Biochemist: The target is a bacterial cold-shock domain (CSD) protein, with this sequence: MQKGIIKKIDYIKGFGFILTEDEDEVFFNFRDVHPKFKNKVFKEGETVGFDLKREMKGDRAINLRQV

The starting binder is this nanobody: QVQLVESGGGLVQPGGSLRLSCVASGFTFSSNTPAVYGWFRQAPGKEREGLSRINWKSGSSTSYSDSVKGRFTISRDNAKNTVYLQMNSLKPEDTAVYYCARFVPDYVGGNYYAYWGQGTQVTVSS

Here is the predicted structure of the unmutated complex.
């Protein structure tokens, strides 16, 4: 599990980006939020936990969760 | 405008080595947008295949496809805005056009937007 800060979130399109400690930005889709937190409204500036799914064009954050 | 230029391709014998370079230019200095750089290849009649990637800022995260793992190494020189692909133990099946790509966050559509280079030909043959 890693931690980062939500930098951008689009509630209409259902995605966002997390700024990691390495100053990378990692994409997440609302479908990849951890099921326990599927009804939570995440906000820009919030610290969150996540796991990385590595992809060639860029990583994805999955299992996004409140910390 | 971001521009990527690959170089270092050519004809090489099986078992040989090549080092590809990808020079990035044409971006605004006010943008500190994080980016991931990757190497891809496309052989005639095949889909473009991802080979390796490296994150731009730290360079601490790298990945390799199973087809090149252990033979190819991605690296970068931030001062030169250059990403490299060291290709060792080359095989005829590595023959392809090799592309550099830069992926940046797409805050409008989500996911990542790609800038592609024009490609450099690598031919592995006796």
């Amino acid at each position: 599990m890693q931690k980062g800060i939500i930098k951008k979130i689009d509630y209409i399109k259902g995605f966002g980006f997390i700024l990691t400690e390495d100053e990378d930005e990692v994409f997440f889709n609302f479908r990849d939020v951890h099921p326990k937190f599927k009804n939570k409204v995440f906000k820009e500036g919030e610290t969150v936990g996540f796991d990385l799914k590595r992809e060639m064009k860029g990583d994805r954050a999955i299992n996004l969760r409140q910390v | 405008q971001v521009q990527l230029v690959e170089s270092g391709g050519g004809l090489v014998q099986p078992g040989g080595s090549l080092r590809l370079s990808c020079v990035a230019s044409g971006f605004t200095f006010s943008s500190n947008t994080p980016a991931v750089y990757g190497w891809f290849r496309q052989a005639p009649g095949k889909e473009r295949e991802g080979l390796s990637r490296i994150n731009w800022k730290s360079g601490s995260s790298t990945s390799y496809s199973d087809s090149v793992k252990g033979r190819f190494t991605i690296s970068r020189d931030n001062a030169k805005n250059t990403v490299y692909l060291q290709m060792n133990s080359l095989k005829p099946e590595d023959t392809a056009v090799y592309y550099c790509a830069r992926f940046v966050p797409d805050y409008v559509g989500g996911n990542y937007y790609a800038y592609w280079g024009q490609g450099t030909q690598v031919t592995v043959s006796s």

How does it sit, numbering each chain sequentially rather than by an antibody scheme?

Structural biologist: All structures and outcomes here are computed, not measured, and real binding may differ. CDR3 lays Pro105, Tyr107, Asn111 and Tyr112 over the strands carrying target Phe17 and Phe27. In CDR2, Arg53 forms a salt bridge with target Asp59, and Lys57 forms one with target Glu23. Residues belong to the binder unless I assign them to the target.

Biochemist: The first round has three replacements: Arg53 to Leu, Asp106 to Pro and Val108 to Thr. What is the expected outcome?

Structural biologist: Besides its salt bridge, Arg53 contacts target Glu55 and Met56. Asp106 grazes target Phe15 and Phe17, and the Val108 backbone hydrogen-bonds to target Lys13. Predicted binding is greatly diminished, and no reliable pose emerges. Losing the charge pair may contribute, but the replacements aren't separated.

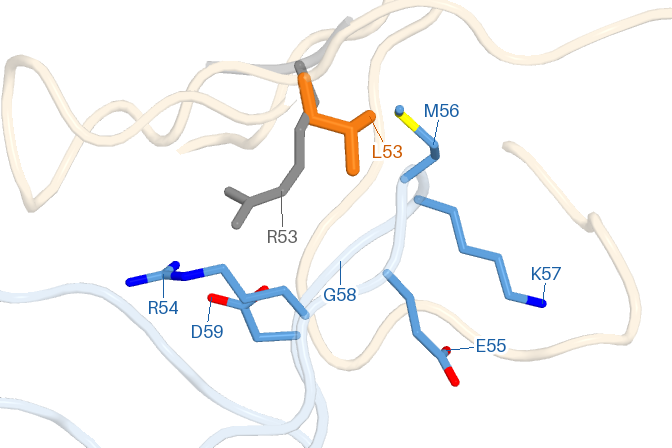
Arg53 to Leu, overlaid on the parent pose near target Glu55, Met56 and Asp59, with the old side chain gray, the new one orange and target residues blue. Here and below, any dashes link polar atoms that lie close in one sampled model; a bond that most other predictions lack is treated as absent in the text.

Biochemist: How would you classify the predicted effect of Lys57 to Arg with Asn111 to Gly: affinity-enhancing, affinity-reducing or neutral?

Structural biologist: Lys57 pairs with target Glu23, and Asn111 rests on target Phe27. The prediction is strongly affinity-reducing, with no dependable placement. Arginine keeps the charge, so I suspect the glycine, which removes packing and may loosen CDR3.

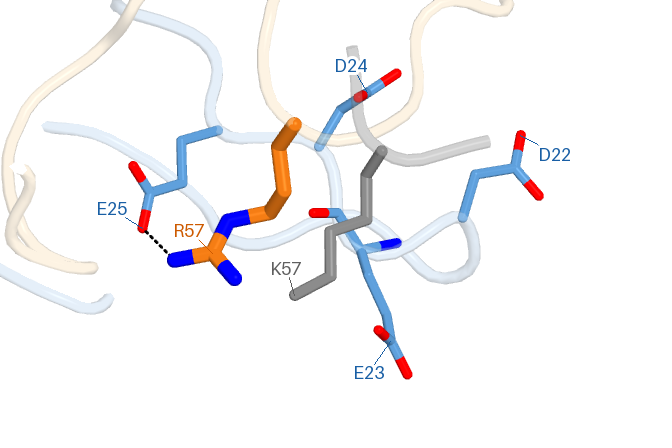
Binder Lys57 to Arg, beside target Asp22, Glu23, Asp24 and Glu25.

Biochemist: Are Lys57 to Val, Ser58 to Asp and Asp106 to Leu expected to make binding weaker or stronger?

Structural biologist: Lys57 and Ser58 face target Glu23 and Asp22, while Asp106 skims the aromatic patch. Much weaker, most likely. The pose is uncertain, but removing a positive charge and adding a negative one plausibly suits this acidic stretch poorly.

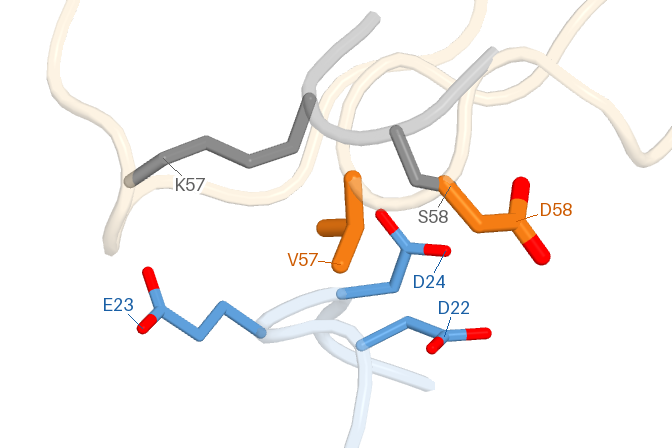
Binder Lys57 to Val and Ser58 to Asp, overlaid on the parent pose near target Asp22, Glu23 and Asp24.

Biochemist: What do you expect from Pro105 to Ile, Tyr107 to Ala and Gly109 to Asn?

Structural biologist: Pro105 and Tyr107 share target Phe17. The tyrosine also lies against target Lys8 and hydrogen-bonds to target Glu25, while Gly109 brushes target Phe15. Modelled binding falls sharply, and no clear pose remains. Alanine cannot supply tyrosine's ring or hydroxyl, which may be part of the cost.

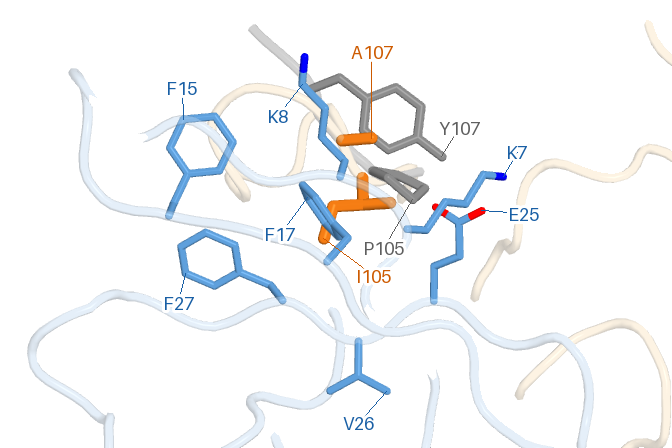
Tyr107 to Ala and Pro105 to Ile, overlaid on the parent pose near target Lys8, Phe17 and Glu25.

Biochemist: How does Pro105 to Trp classify on its own?

Structural biologist: Proline's compact ring sits against target Phe17. This is predicted to be strongly affinity-reducing, without a trustworthy pose. Tryptophan may be too large, or the loop may need proline's rigidity.

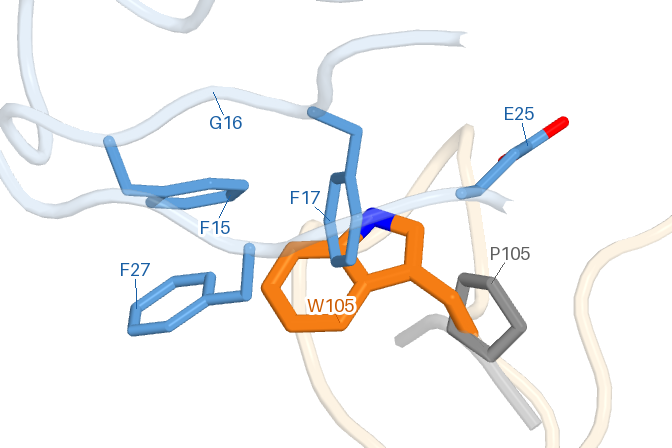
Pro105 to Trp, overlaid on the parent pose near target Phe15, Phe17 and Phe27.

Biochemist: Is predicted binding weaker or stronger with Arg53 to Glu, Gly109 to Ile and Tyr112 to Arg?

Structural biologist: Arg53 pairs with target Asp59, and Gly109 grazes target Phe15. Tyr112 covers target Phe17, Phe27 and Gly58 and hydrogen-bonds to the target backbone. Far weaker, most likely. Glu53 brings a like charge near target Asp59, Arg112 keeps some backbone bonds but loses the packing, and Ile109 adds little. Repulsion and lost aromatic contact could both matter.

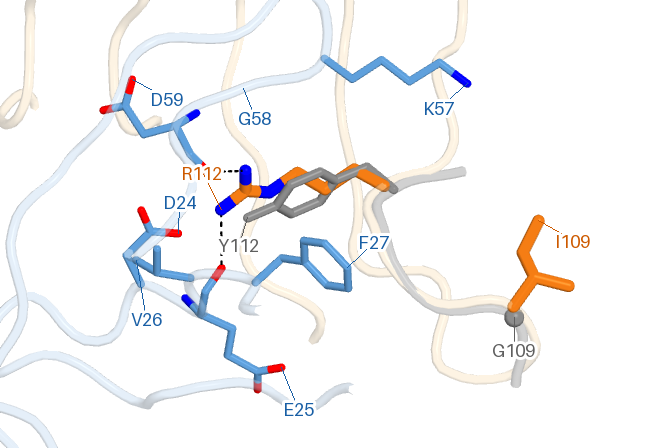
Tyr112 to Arg and Gly109 to Ile, with target Glu25, Phe27 and Asp59.

Biochemist: What is the expected outcome of Asn111 to Gly alone?

Structural biologist: It removes the side chain lying on target Phe27. Binding is expected to be greatly diminished, again with no settled pose. The glycine could therefore account for round two by itself.

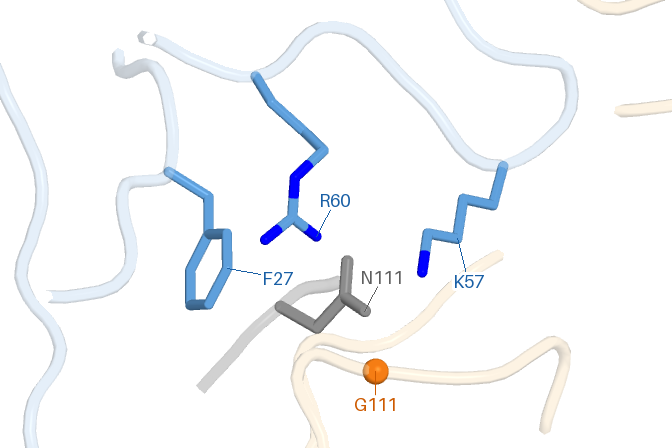
Asn111 to Gly, with target Phe27, Lys57 and Arg60.

Biochemist: How would you classify Lys57 to Arg with Tyr112 to Trp?

Structural biologist: The lysine pairs with target Glu23, and the tyrosine spans target Phe17 and Phe27. Predicted affinity-enhancing, so this becomes the parent sequence for subsequent replacements. Arg57 keeps the salt bridge and adds a hydrogen bond to the backbone of target Glu23. Trp112 gives up tyrosine's hydrogen bonds but extends its packing to target Lys57, while Tyr107 gains a bond to target Lys7. A broader ring may cover this patch better, though either replacement could be responsible.

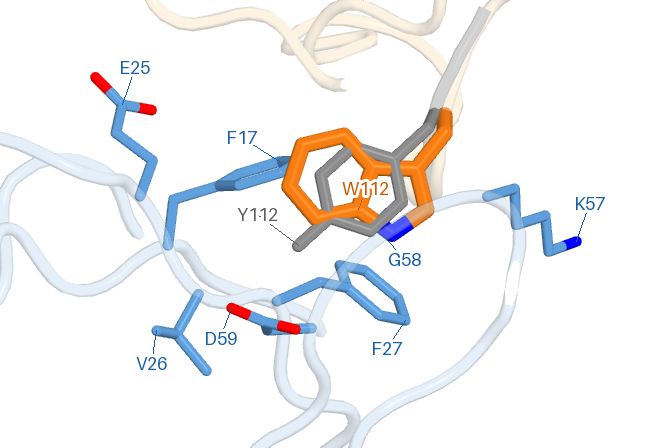
Tyr112 to Trp, with target Phe17, Phe27, Lys57 and Gly58.

Biochemist: Is the variant with Phe103 to Trp, Pro105 to Asn and Gly110 to Ile predicted to bind more weakly or strongly than that parent?

Structural biologist: Phe103 leans on target Lys57, Pro105 meets target Phe17 and Glu25, and Gly110 skims target Phe15 and Phe27. Much more weakly, by prediction. No convincing pose results, so distortion of CDR3 is only a guess.

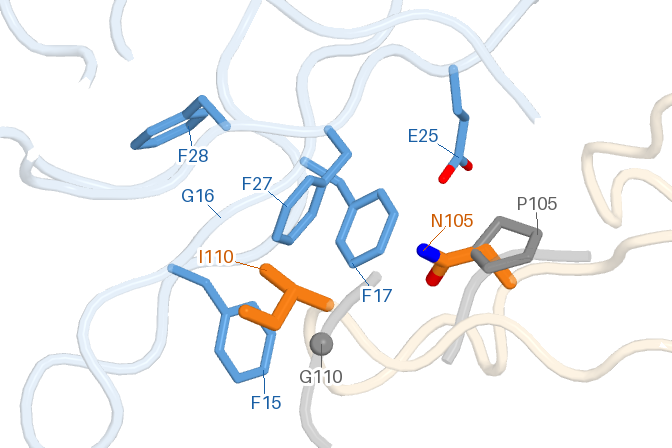
Pro105 to Asn and Gly110 to Ile, overlaid on the parent pose near target Phe15, Phe17 and Phe27.

Biochemist: In CDR1, what should follow from Thr33 to Ser, Pro34 to Gly and Val36 to Ser?

Structural biologist: Thr33 has no consistent contact, Pro34 rests on target Glu25, and Val36 meets target Lys57 and Gly58. Predicted binding improves, and all three replacements join the parent sequence. The new residues touch the target only lightly, but Arg53 now lies against target Lys57 and Gly58. A less bulky CDR1 may let it settle closer.

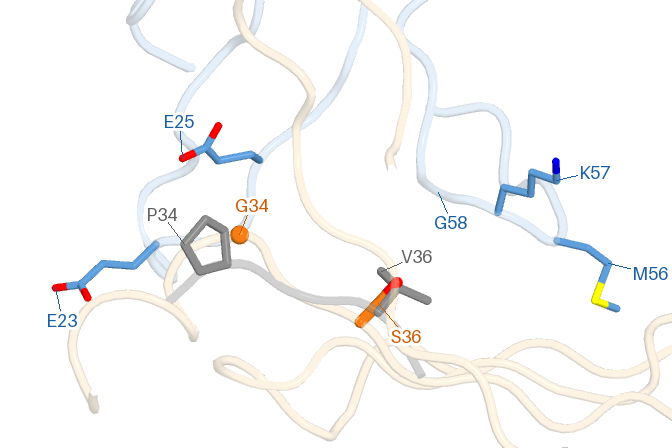
Val36 to Ser and Pro34 to Gly, with target Glu25, Lys57 and Gly58.

Biochemist: Is Asn111 to Ile enhancing, reducing or neutral?

Structural biologist: Asn111 still sits on target Phe27. Strongly affinity-reducing, by prediction. Isoleucine only grazes target Phe17 and Phe27, suggesting that fit or loop shape matters more here than hydrophobicity.

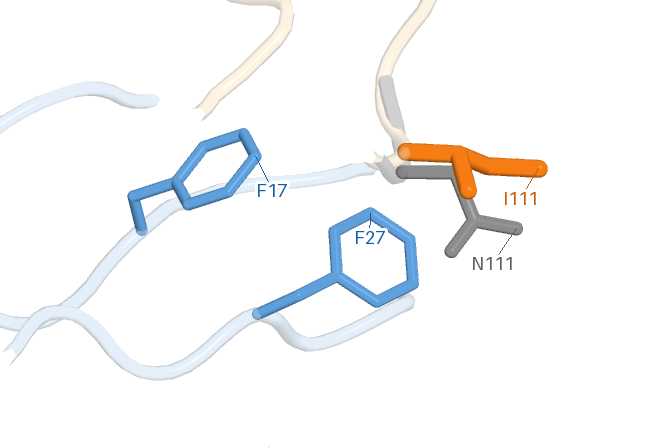
Asn111 to Ile, with target Phe17 and Phe27.

Biochemist: Is modelled binding weaker or stronger with Phe103 to Tyr, Gly110 to Glu and Asn111 to Arg?

Structural biologist: Phe103 contacts target Lys57, Gly110 borders the aromatic patch, and Asn111 covers target Phe27. Far weaker, most likely. Tyr103 keeps its contact and Glu110 reaches target Phe15, but Arg111 leaves target Phe27, and Trp112 loses packing against target Glu25. Those losses may outweigh the gain.

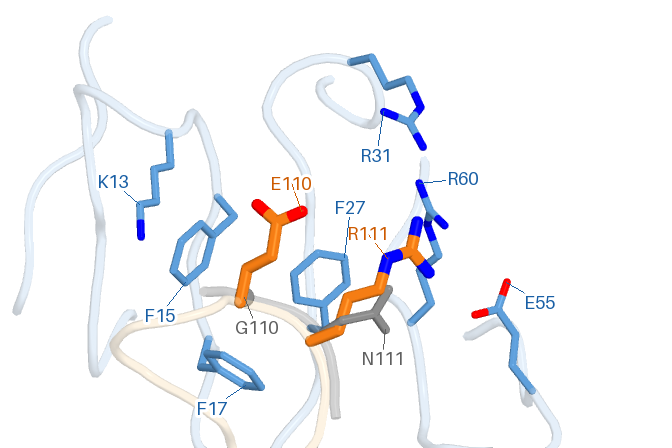
Gly110 to Glu and Asn111 to Arg, with target Phe15, Phe17, Phe27 and Arg60.

Biochemist: What is expected of Arg53 to Leu with Asn55 to His?

Structural biologist: Arg53 runs along target residues Glu55 to Asp59, and Asn55 hydrogen-bonds to target Asp24 and Asp59. A large loss of binding is expected. Leucine retains some packing but no salt bridge or hydrogen bond, and histidine loses the bond to target Asp24. Either polar loss could be costly.

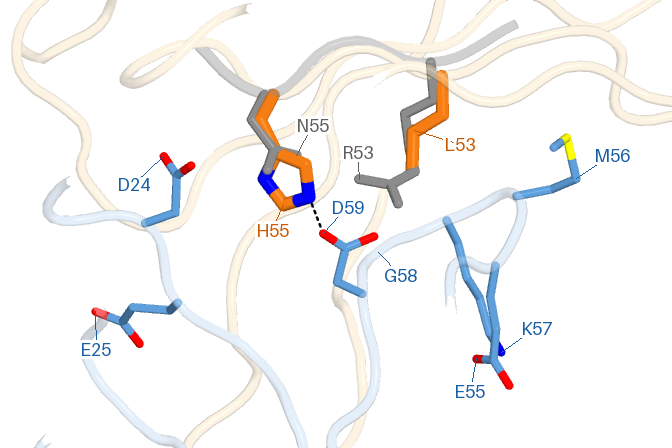
Arg53 to Leu and Asn55 to His, with target Asp24, Met56 and Asp59.

Biochemist: How do you classify Ser33 to Phe with Phe103 to Tyr?

Structural biologist: Ser33 lightly touches target Lys7, Glu23 and Glu25, and Phe103 lies on target Lys57. The pair is predicted to be strongly affinity-reducing, with the pose unresolved. Phenylalanine might crowd that polar corner, but Tyr103 also appears in round twelve and cannot be cleared.

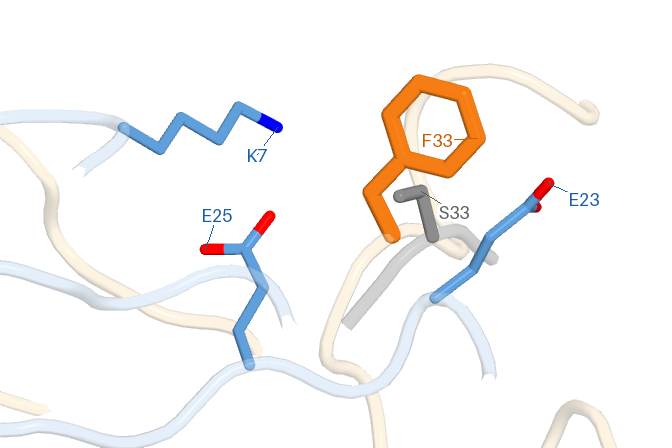
Ser33 to Phe, overlaid on the parent pose near target Lys7, Glu23 and Glu25.

Biochemist: Are Arg57 to Asn, Gly110 to Leu and Asn111 to Asp predicted to weaken or strengthen binding?

Structural biologist: Arg57 pairs with target Glu23, while Gly110 brushes target Phe27 and Asn111 rests on it. Most likely they weaken it greatly. The binder shifts, and Asp111 forms a salt bridge with target Lys57. However, the bridge to target Glu23 disappears and Tyr107 leaves target Lys7 and Lys8, apparently a poor exchange.

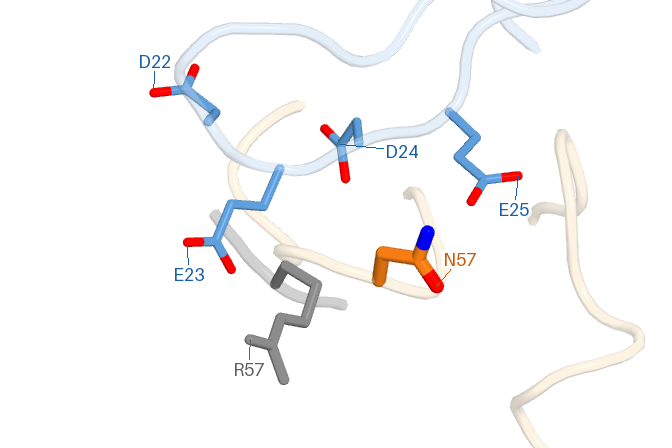
Arg57 to Asn, with target Glu23, Asp24 and Glu25.

Biochemist: What outcome do you expect for Arg57 to Tyr?

Structural biologist: The arginine offers target Glu23 both packing and an opposite charge. Computed binding is much diminished. Tyrosine lies against target Glu23 and Asp24 without a salt bridge, and the pose moves, taking Pro105 off target Phe17 and Tyr107 off target Lys7 and Lys8. The charge pair seems to help position the whole binder.

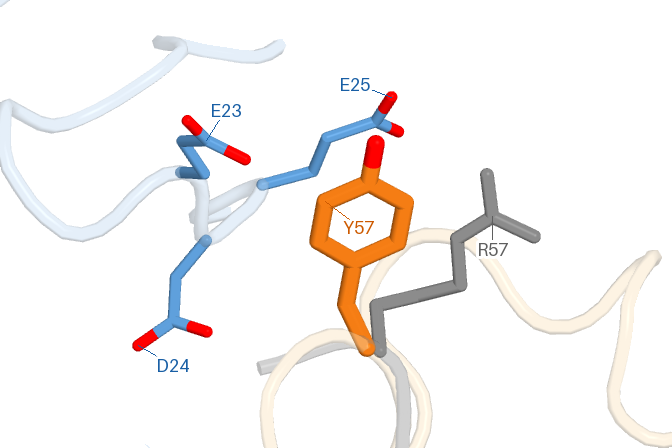
Arg57 to Tyr, with the parent overlaid on the new pose near target Glu23, Asp24 and Glu25.

Biochemist: Which class does Ser61 to Thr fall into?

Structural biologist: The Ser61 backbone hydrogen-bonds to target Arg54. The replacement is predicted to be affinity-enhancing and enters the parent sequence. Thr61 only skims that arginine, while Ser33 gains a hydrogen bond to target Glu25 and Trp112 reaches target Asp59. The local contacts don't explain the gain, which may be indirect.

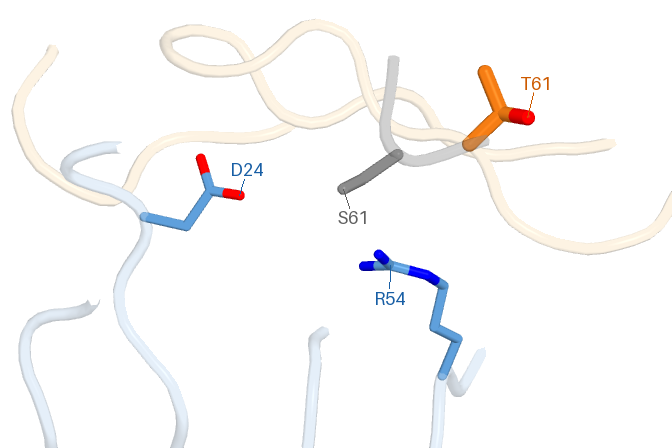
Ser61 to Thr, with target Asp24 and Arg54.

Biochemist: Is Val108 to Thr expected to be weaker or stronger than the parent sequence?

Structural biologist: Val108 bonds to target Lys13 through its backbone. Probably neither; they are roughly equal, and valine stays. Threonine keeps that bond, presumably because it is similar in shape and the bond needs no particular side chain.

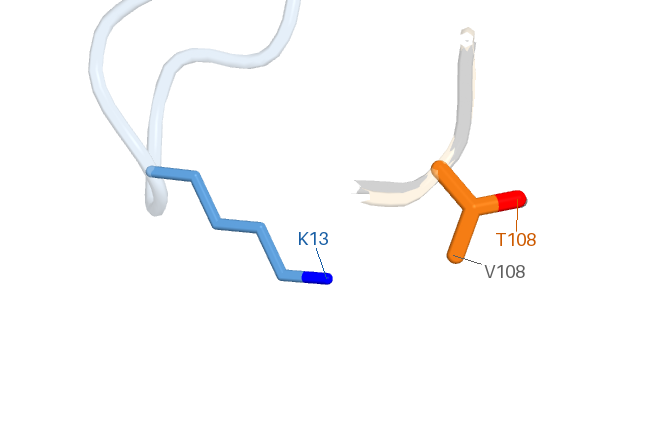
Val108 to Thr, with target Lys13.

Biochemist: What is the expected outcome of Arg53 to Leu, Thr62 to Met and Gly109 to Asp?

Structural biologist: Arg53 spans target Glu55 to Asp59, Thr62 skims target Arg54 to Met56, and Gly109 grazes target Lys13 and Phe15. Predicted binding drops steeply. Met62 lies against target Arg54 and Asp109 pairs with target Lys13, but Leu53 retains only target Met56. The additions seem unable to make up for arginine, although position 53 is never changed alone.

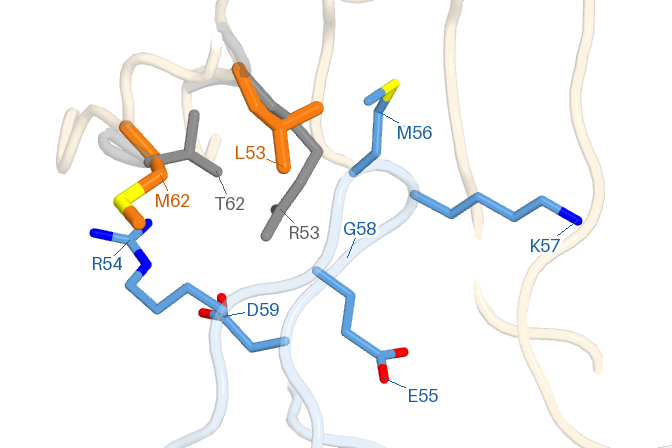
Arg53 to Leu and Thr62 to Met, with target Arg54, Met56 and Asp59.

Biochemist: Which design comes out best overall?

Structural biologist: The parent sequence from round seventeen: QVQLVESGGGLVQPGGSLRLSCVASGFTFSSNSGASYGWFRQAPGKEREGLSRINWRSGSTTSYSDSVKGRFTISRDNAKNTVYLQMNSLKPEDTAVYYCARFVPDYVGGNWYAYWGQGTQVTVSS

It carries Thr33 to Ser, Pro34 to Gly, Val36 to Ser, Lys57 to Arg, Ser61 to Thr and Tyr112 to Trp. Its predicted binding is far better than the starting design's, and its interface is confidently modelled.

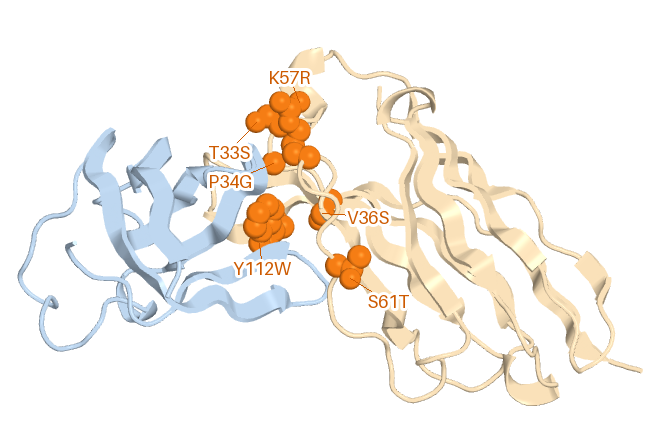
The final complex, with the target pale blue, the binder pale orange and side chains that differ from the start as orange spheres.

Biochemist: So what does this target want from a binder?

Structural biologist: The predictions favor a closely fitted CDR3 over target Phe17 and Phe27: compact proline at 105, asparagine at 111 and a broad aromatic at 112. Tyr107 adds packing and hydrogen bonds to target Lys7 and Glu25, while Phe103 rests on target Lys57.

In CDR2, they favor arginines at 53 and 57 facing target Asp59 and Glu23, Asn55 bonding to target Asp24 and Asp59, and threonine at 61. Small residues at 33, 34 and 36 are favored as a group, and 108 accepts valine or threonine.

They argue against tryptophan at 105, glycine or isoleucine at 111, and losing the positive charge at 57. Less directly, because those replacements come in combinations, they discourage giving up Arg53, removing the rings at 107 and 112, or enlarging Gly109 and Gly110.